# Substitutions in a minibinder against PreQ(1) synthase

The target is PreQ(1) synthase from Chloroflexota, possibly a single domain of it.

Target sequence: MLRCYDPSALSRCDAMIQADIKTIPNAKSLRTYTVTLTYPAFRCRYEMEPEKTNFAVMTITYAPNEVIFDFPSFMAYLRSFEDTPISLESAANRVLDDMFERLRPIWARVHVRTEREHGVVIEIAAEHGQPVR

Starting binder: QLDRVRVKEEEDGYLLELYFDDDEGVPFFIIRFNYDDDDDDAEEVEEILELFLERLAEEYPFELEEEEEEQ

In silico complex, binder last:
Amino acid sequence: MLRCYDPSALSRCDAMIQADIKTIPNAKSLRTYTVTLTYPAFRCRYEMEPEKTNFAVMTITYAPNEVIFDFPSFMAYLRSFEDTPISLESAANRVLDDMFERLRPIWARVHVRTEREHGVVIEIAAEHGQPVR
Amino acid sequence: QLDRVRVKEEEDGYLLELYFDDDEGVPFFIIRFNYDDDDDDAEEVEEILELFLERLAEEYPFELEEEEEEQ
């Protein structure tokens, strides 16, 4: 039984991920440009071993529509994953979903790259929207 | 703690390198704004970059650097 099924416990679990991403206006929304954020030190916790840290390089690209992210809140959001037990696959999809909920971009992509033992490279990409160009 | 932001102008955009506390060799976040080669797009992205930096400065003390490069 998951502890997070208690509504108040669910609120405490969600407090680790700060999905309240603030925005600033994109005054030139009729023009297409892209914003790319690279976070080389992305961290989360392994689901089955939450005392262990899972490291990755996360690269986020989006084409703004009416808003762009407010970086202080977006940084806090991405860093809030540091103590969260979540797979990298789920983290990438969660970031993409939260971006679409809050930024409503024309298109967005979240890419996660990590190296495992023996030089194995794992790359995950989640993407949504229609590039208009 | 955000320490300094380095801004570099590129042919088709702007590159921001964000450095946190005492780690001067590696930026903690890198943000790139890219546009097509249209002159109107360049002015519009400059306005967006200015708003972005103003909002950042309201929340964090940091030093803005435009001419220093790390090796």
């Amino acid at each position: 039984m998951l502890r997070c099924y208690d509504p108040s416990a669910l609120s405490r679990c969600d407090a680790m991920i700060q999905a309240d991403i603030k925005t600033i206006p994109n005054a030139k929304s009729l023009r297409t440009y892209t914003v790319t954020l690279t976070y080389p030190a992305f961290r989360c916790r392994y689901e089955m071993e939450p005392e262990k840290t899972n490291f990755a390089v996360m690269t986020i690209t989006y084409a703004p529509n009416e808003v762009i992210f407010d970086f202080p809140s977006f940084m806090a959001y991405l860093r809030s994953f540091e103590d969260t037990p979540i797979s990298l696959e789920s983290a990438a999809n969660r970031v993409l979903d939260d971006m679409f909920e809050r930024l409503r971009p024309i298109w967005a992509r979240v890419h996660v790259r990590t190296e495992r033992e023996h030089g194995v490279v794992i790359e995950i990409a989640a993407e949504h929207g229609q590039p208009v160009r | 703690q955000l320490d300094r932001v380095r801004v570099k102008e590129e042919e088709d955009g702007y590159l921001l390198e964000l450095y946190f506390d005492d780690d001067e060799g590696v930026p903690f976040f890198i943000i790139r704004f890219n546009y097509d080669d249209d002159d109107d797009d360049a002015e519009e992205v400059e306005e967006i970059l200015e708003l972005f930096l103003e909002r950042l400065a309201e929340e964090y003390p940091f030093e803005l650097e435009e001419e220093e490069e790390e090796q």

Nothing here is measured in a lab: every structure and every outcome is a computed prediction.

## D41Y, F52I, R55K

Against the target, the D41Y/F52I/R55K mutant is predicted to perform worse than the starting design, which remains the incumbent (the best so far). All three substitutions lie in the binder's first helix. Y41 and K55 give up salt bridges to target R31 and D70, respectively, while I52 keeps target F71 but trades I24 and F69 for I68. Lost charge pairing or poorer packing could be responsible.

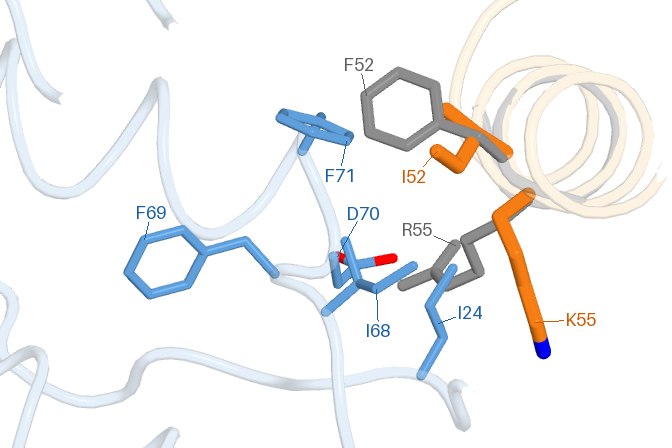
F52I and R55K near target I24, F69, D70 and F71, with old side chains gray, new ones orange and target residues blue. Dashes in these pictures mark polar contacts in a single prediction; the discussion ignores those that don't recur across predictions.

## I30M, R55L, Y60A

Judged against the incumbent, the I30M/R55L/Y60A mutant's predicted hold is looser. In the binder's third strand, M30 retains the backbone hydrogen bond to target T38 and adds side-chain contact with it. L55 cannot pair with target D70, and loop residue A60 no longer reaches target P72 and M75. These losses may outweigh the gain.

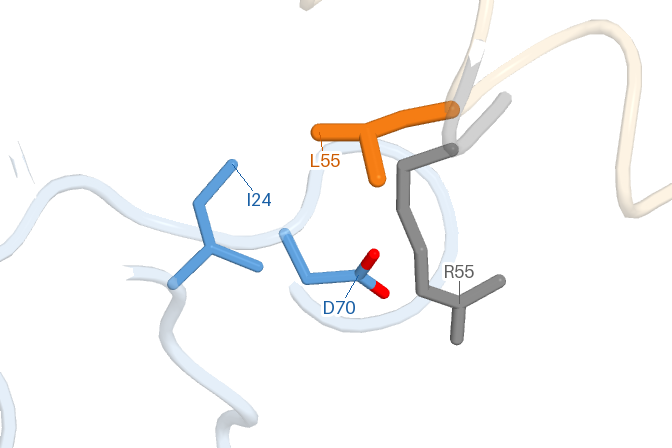
R55L beside target I24 and D70.

## N34A, D38W, Y60V

Carrying N34A, D38W and Y60V, the binder is expected to bind like the incumbent, which stays. A34 preserves the strand's hydrogen bond to target T34, which needs only backbone atoms. Loop position 38 merely grazes target R31 before and after. V60 lets go of target P72 and M75, suggesting that Y60 is dispensable.

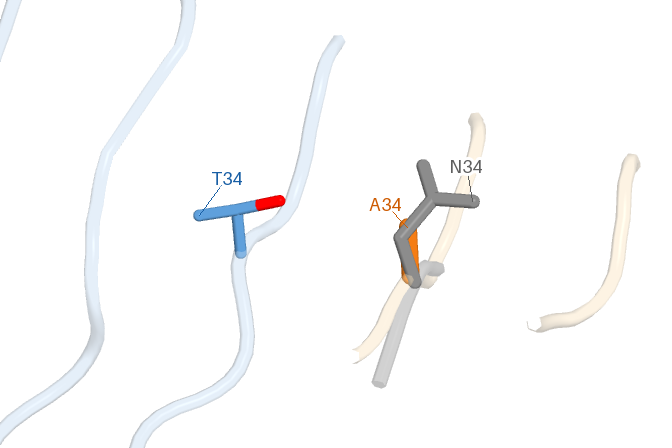
N34A beside target T34.

## D41E, Y60T

The D41E/Y60T mutant is predicted to be just as able to bind, and is not kept. E41 rests against target R31 without the salt bridge, and T60 makes no lasting target contact. Neither that charge pair nor the tyrosine appears essential.

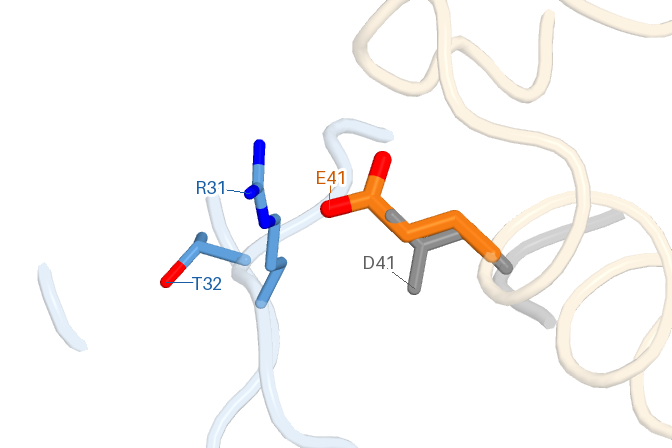
D41E near target R31 and T32.

## F33M, D40Y, F52Y

In the model, F33M/D40Y/F52Y performs worse than the incumbent. Strand residue F33 lay against target V35, whereas M33 only brushes it. Helix position 40 stays marginal to the interface. Y52 exchanges target I24 and F69 for I68, so its hydroxyl may fit poorly on this nonpolar surface, though its effect is not isolated.

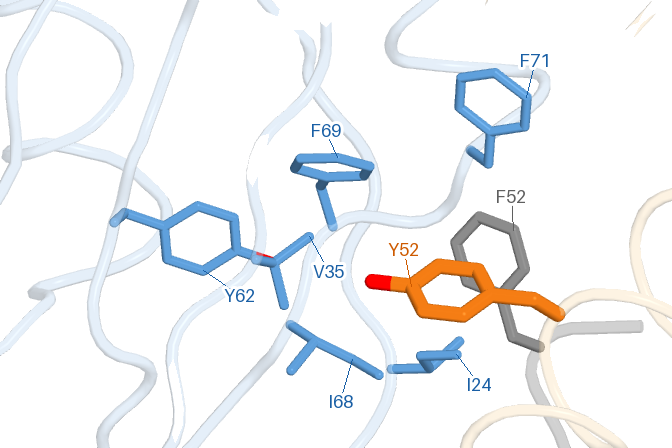
F52Y among target I24, V35, I68, F69 and F71.

## G13S, L18F, L49V

The G13S/L18F/L49V mutant's modelled hold is firmer, and it becomes the incumbent. In the second strand, F18 replaces leucine against target F71, putting two aromatic rings together. Positions 13 and 49 make no lasting target contact before or after. Elsewhere, binder I31 gains target F69, and binder N34 gains hydrogen bonds to target T34 and T36. A subtle repositioning may help, but no single substitution can be credited.

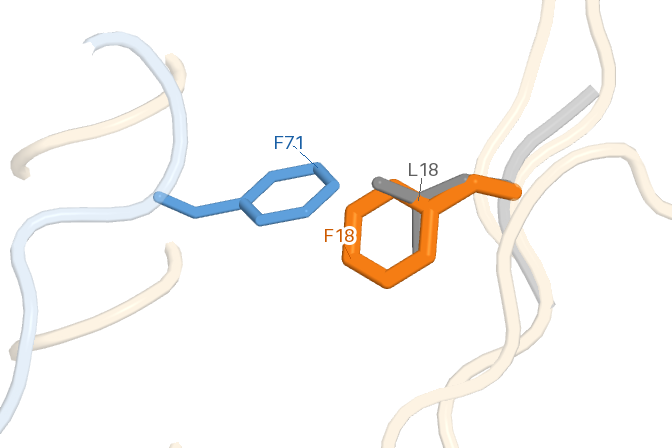
L18F beside target F71.

## F29N, R32Y

With F29N and R32Y, the binder is predicted to bind far worse than the incumbent. From the third strand, F29 spanned target L37, Y39, F71 and M75; N29 reaches only F71 and M75. Y32 keeps its backbone bond to target T36 and adds packing there. The likelier culprit is the small polar amide in a hydrophobic patch.

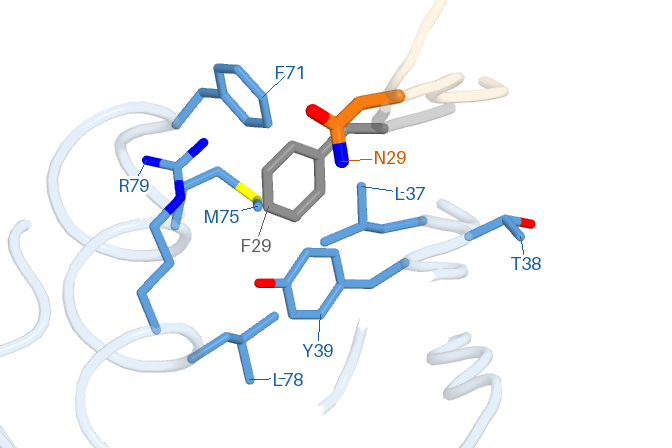
F29N among target L37, Y39, F71 and M75.

## F28V, I31H

F28V/I31H is expected to leave the binder far less able to bind. In the same strand, V28 largely withdraws from target Y39. H31 keeps the isoleucine's partners, target L37, F69 and F71, and adds V35. Extra contact need not help: burying a polar ring among nonpolar side chains is probably costly.

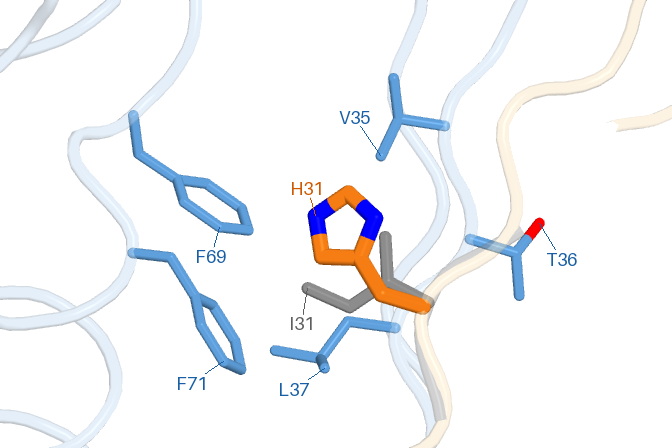
I31H among target V35, L37, F69 and F71.

## F18L, V45S

Against the target, F18L/V45S is computed to perform worse than the incumbent. L18 still meets target F71, but helix residue S45 loses the valine's contact with target Y33. A small polar side chain plausibly covers that ring poorly, although this mutant alone cannot separate the substitutions.

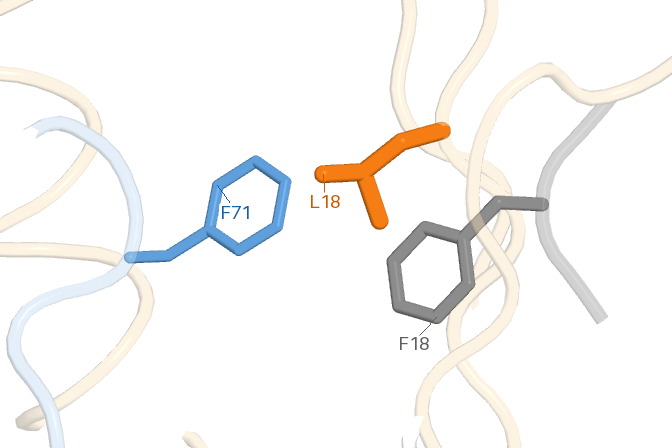
F18L beside target F71.

## I31Y, E47D, E59A

The I31Y/E47D/E59A mutant's predicted grip is far looser than the incumbent's. Y31 gains target V35 but loses F69. In the helix, the shorter D47 drops a salt bridge to target K28, while A59 keeps target P72 and removes a negative charge near target D70. As with histidine, a bulky ring bearing a polar group may be unsuited to position 31.

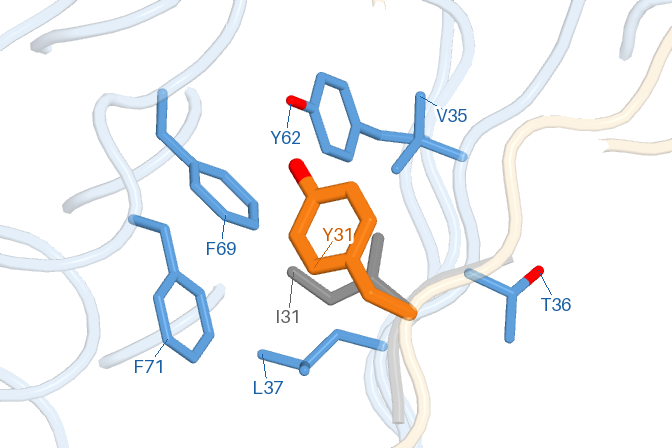
I31Y among target V35, L37, F69 and F71.

## F18L, E59N

Carrying F18L and E59N, the binder is modelled to bind like the incumbent, which is retained. L18 maintains contact with target F71, and N59 stays against target P72 without a like charge near D70. Unless these effects cancel, leucine is adequate at 18, which points to V45S as the liability in F18L/V45S.

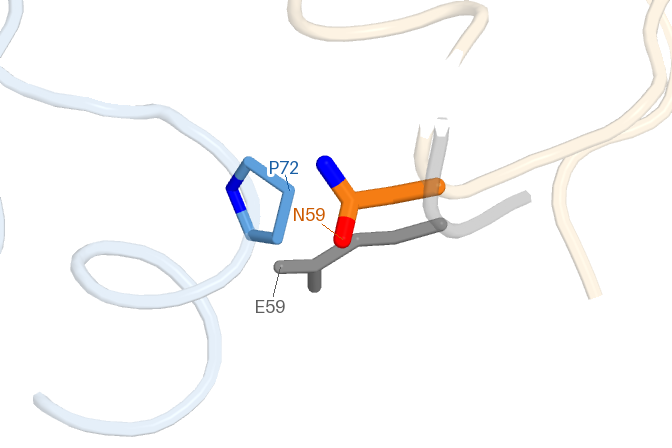
E59N beside target P72.

## F29W, R55I

F29W/R55I leaves the binder just as able to bind in the prediction, so the incumbent stands. W29 keeps the phenylalanine's partners and extends to target L78 and R79, without evident net benefit. I55 touches target I24 just as R55 does in this incumbent, where the arginine already lacks its salt bridge to D70.

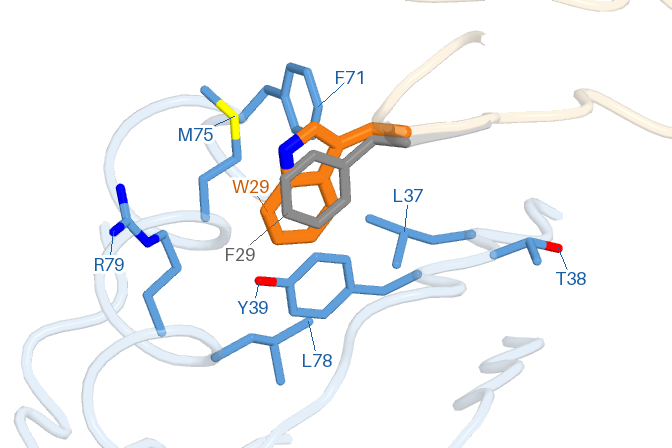
F29W among target L37, Y39, F71, M75, L78 and R79.

## I31V, F33Y, E44M

The I31V/F33Y/E44M mutant is predicted to perform worse than the incumbent. Binder V31 and Y33 preserve their predecessors' contacts. Helix residue M44 replaces a salt bridge to target R31 with packing against target R31 and Y33. The lost charge pair or the new hydroxyl beside target V35 may matter, but the contacts do not settle it.

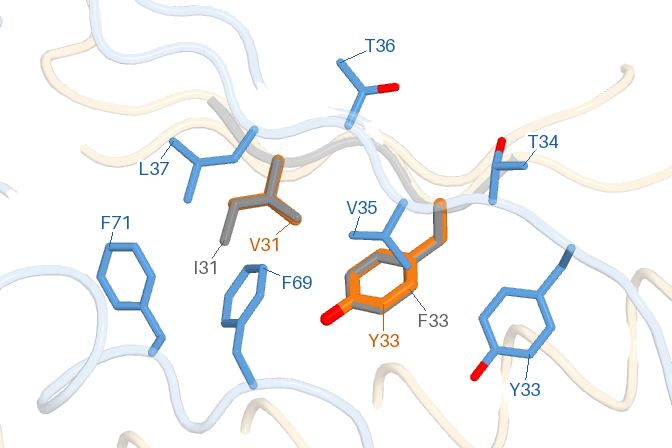
I31V and F33Y near target V35, L37, F69 and F71.

## F18M, F29M, F52M

The computed hold of F18M/F29M/F52M is neither firmer nor looser, and the incumbent stays. Each methionine retains the contacts of the ring it replaces, including the shared one with target F71. These sites seem to need well-fitting hydrophobic bulk more than aromaticity.

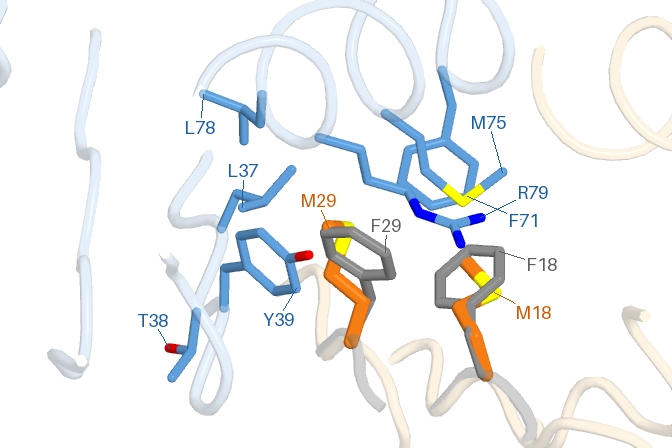
F29M and F18M near target L37, Y39, F71 and M75.

## I31V, L51G, Y60K

With I31V, L51G and Y60K, the binder is expected to bind like the incumbent, which again stays. V31 keeps only target F69, helix residue G51 loses target I24, and K60 keeps target P72 but not M75. The contacts do not explain this tolerance. It does suggest that I31V is not the main liability in I31V/F33Y/E44M.

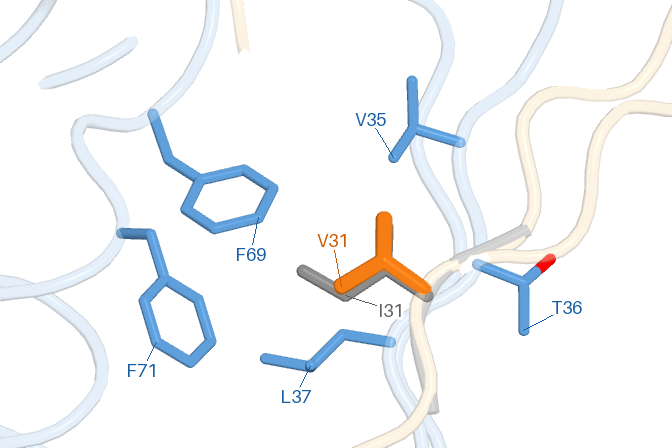
I31V near target L37, F69 and F71.

## F20I, I48Y

F20I/I48Y is predicted to leave the binder far less able to bind. Loop residue I20 loses the phenylalanine's contact with target M75. In the helix, I48 lay against target A27 and K28; Y48 touches target N26, A27 and Y33 and hydrogen bonds to N26 and the backbone of K28. Uncovering M75 or crowding the target loop may outweigh the new bonds.

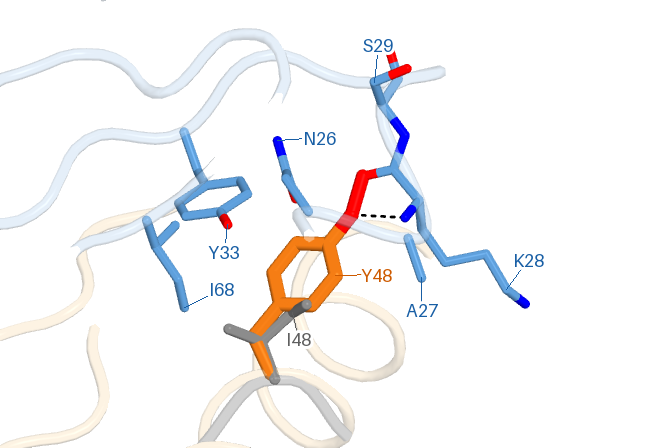
I48Y among target N26, A27, K28 and Y33.

## F28L, D41L

Against the target, F28L/D41L is predicted to perform better than the incumbent, and replaces it. L28 keeps the contact with target Y39 that valine could barely make. L41 trades its salt bridge for packing against target R31 and Y33, while binder D38 takes over the pairing with R31. Added nonpolar contact with the charge still satisfied could explain the gain, though neither substitution is tested alone.

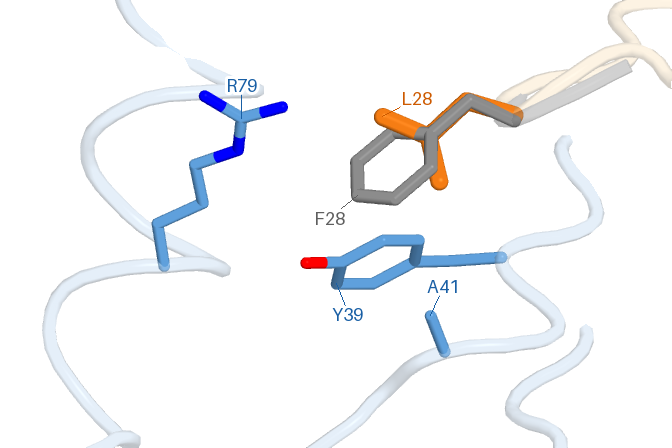
F28L near target Y39, A41 and R79.

## The resulting design

The overall best design carries G13S, L18F, F28L, D41L and L49V. It is predicted to bind far better than the start, with a confidently modelled interface.

Final binder: QLDRVRVKEEEDSYLLEFYFDDDEGVPLFIIRFNYDDDDDLAEEVEEIVELFLERLAEEYPFELEEEEEEQ

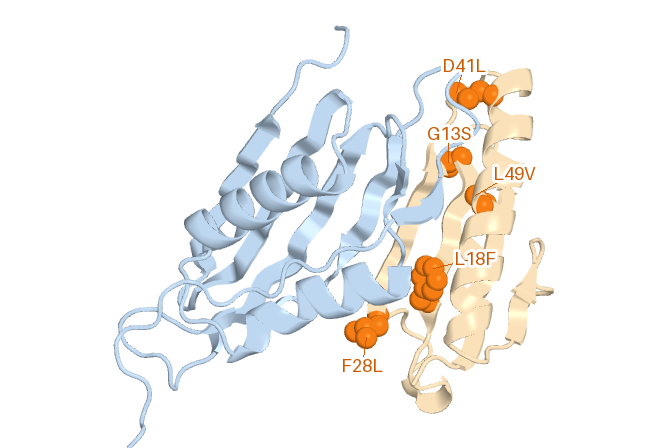
The whole final complex, with the target pale blue, the binder pale orange and side chains that differ from the start as orange spheres.

## What the predictions favor

The predictions favor a binder strand that pairs, through the backbone at positions 30, 32 and 34, with target T38, T36 and T34. Beside it, nonpolar side chains cover target V35, L37, Y39, F69, F71 and M75. Binder position 29 suits F, W or M; 31 suits I and can tolerate V; 52 suits F or M; 18 accepts F, L or M; and 28 accepts L or F. Phenylalanine is the safest choice at 20 and 33.

Near target R31 and Y33, the favored arrangement is binder L41, V45 and I48, with an acidic residue nearby to pair with the arginine. Binder positions 59 and 60 appear permissive.

The substitutions most worth avoiding are asparagine at 29, histidine or tyrosine at 31, serine at 45, and F20I with I48Y. Each comes from a mutant with several changes, so individual blame remains an inference. Overall, the predictions reward well-fitted nonpolar packing around the paired strand more than added contacts alone.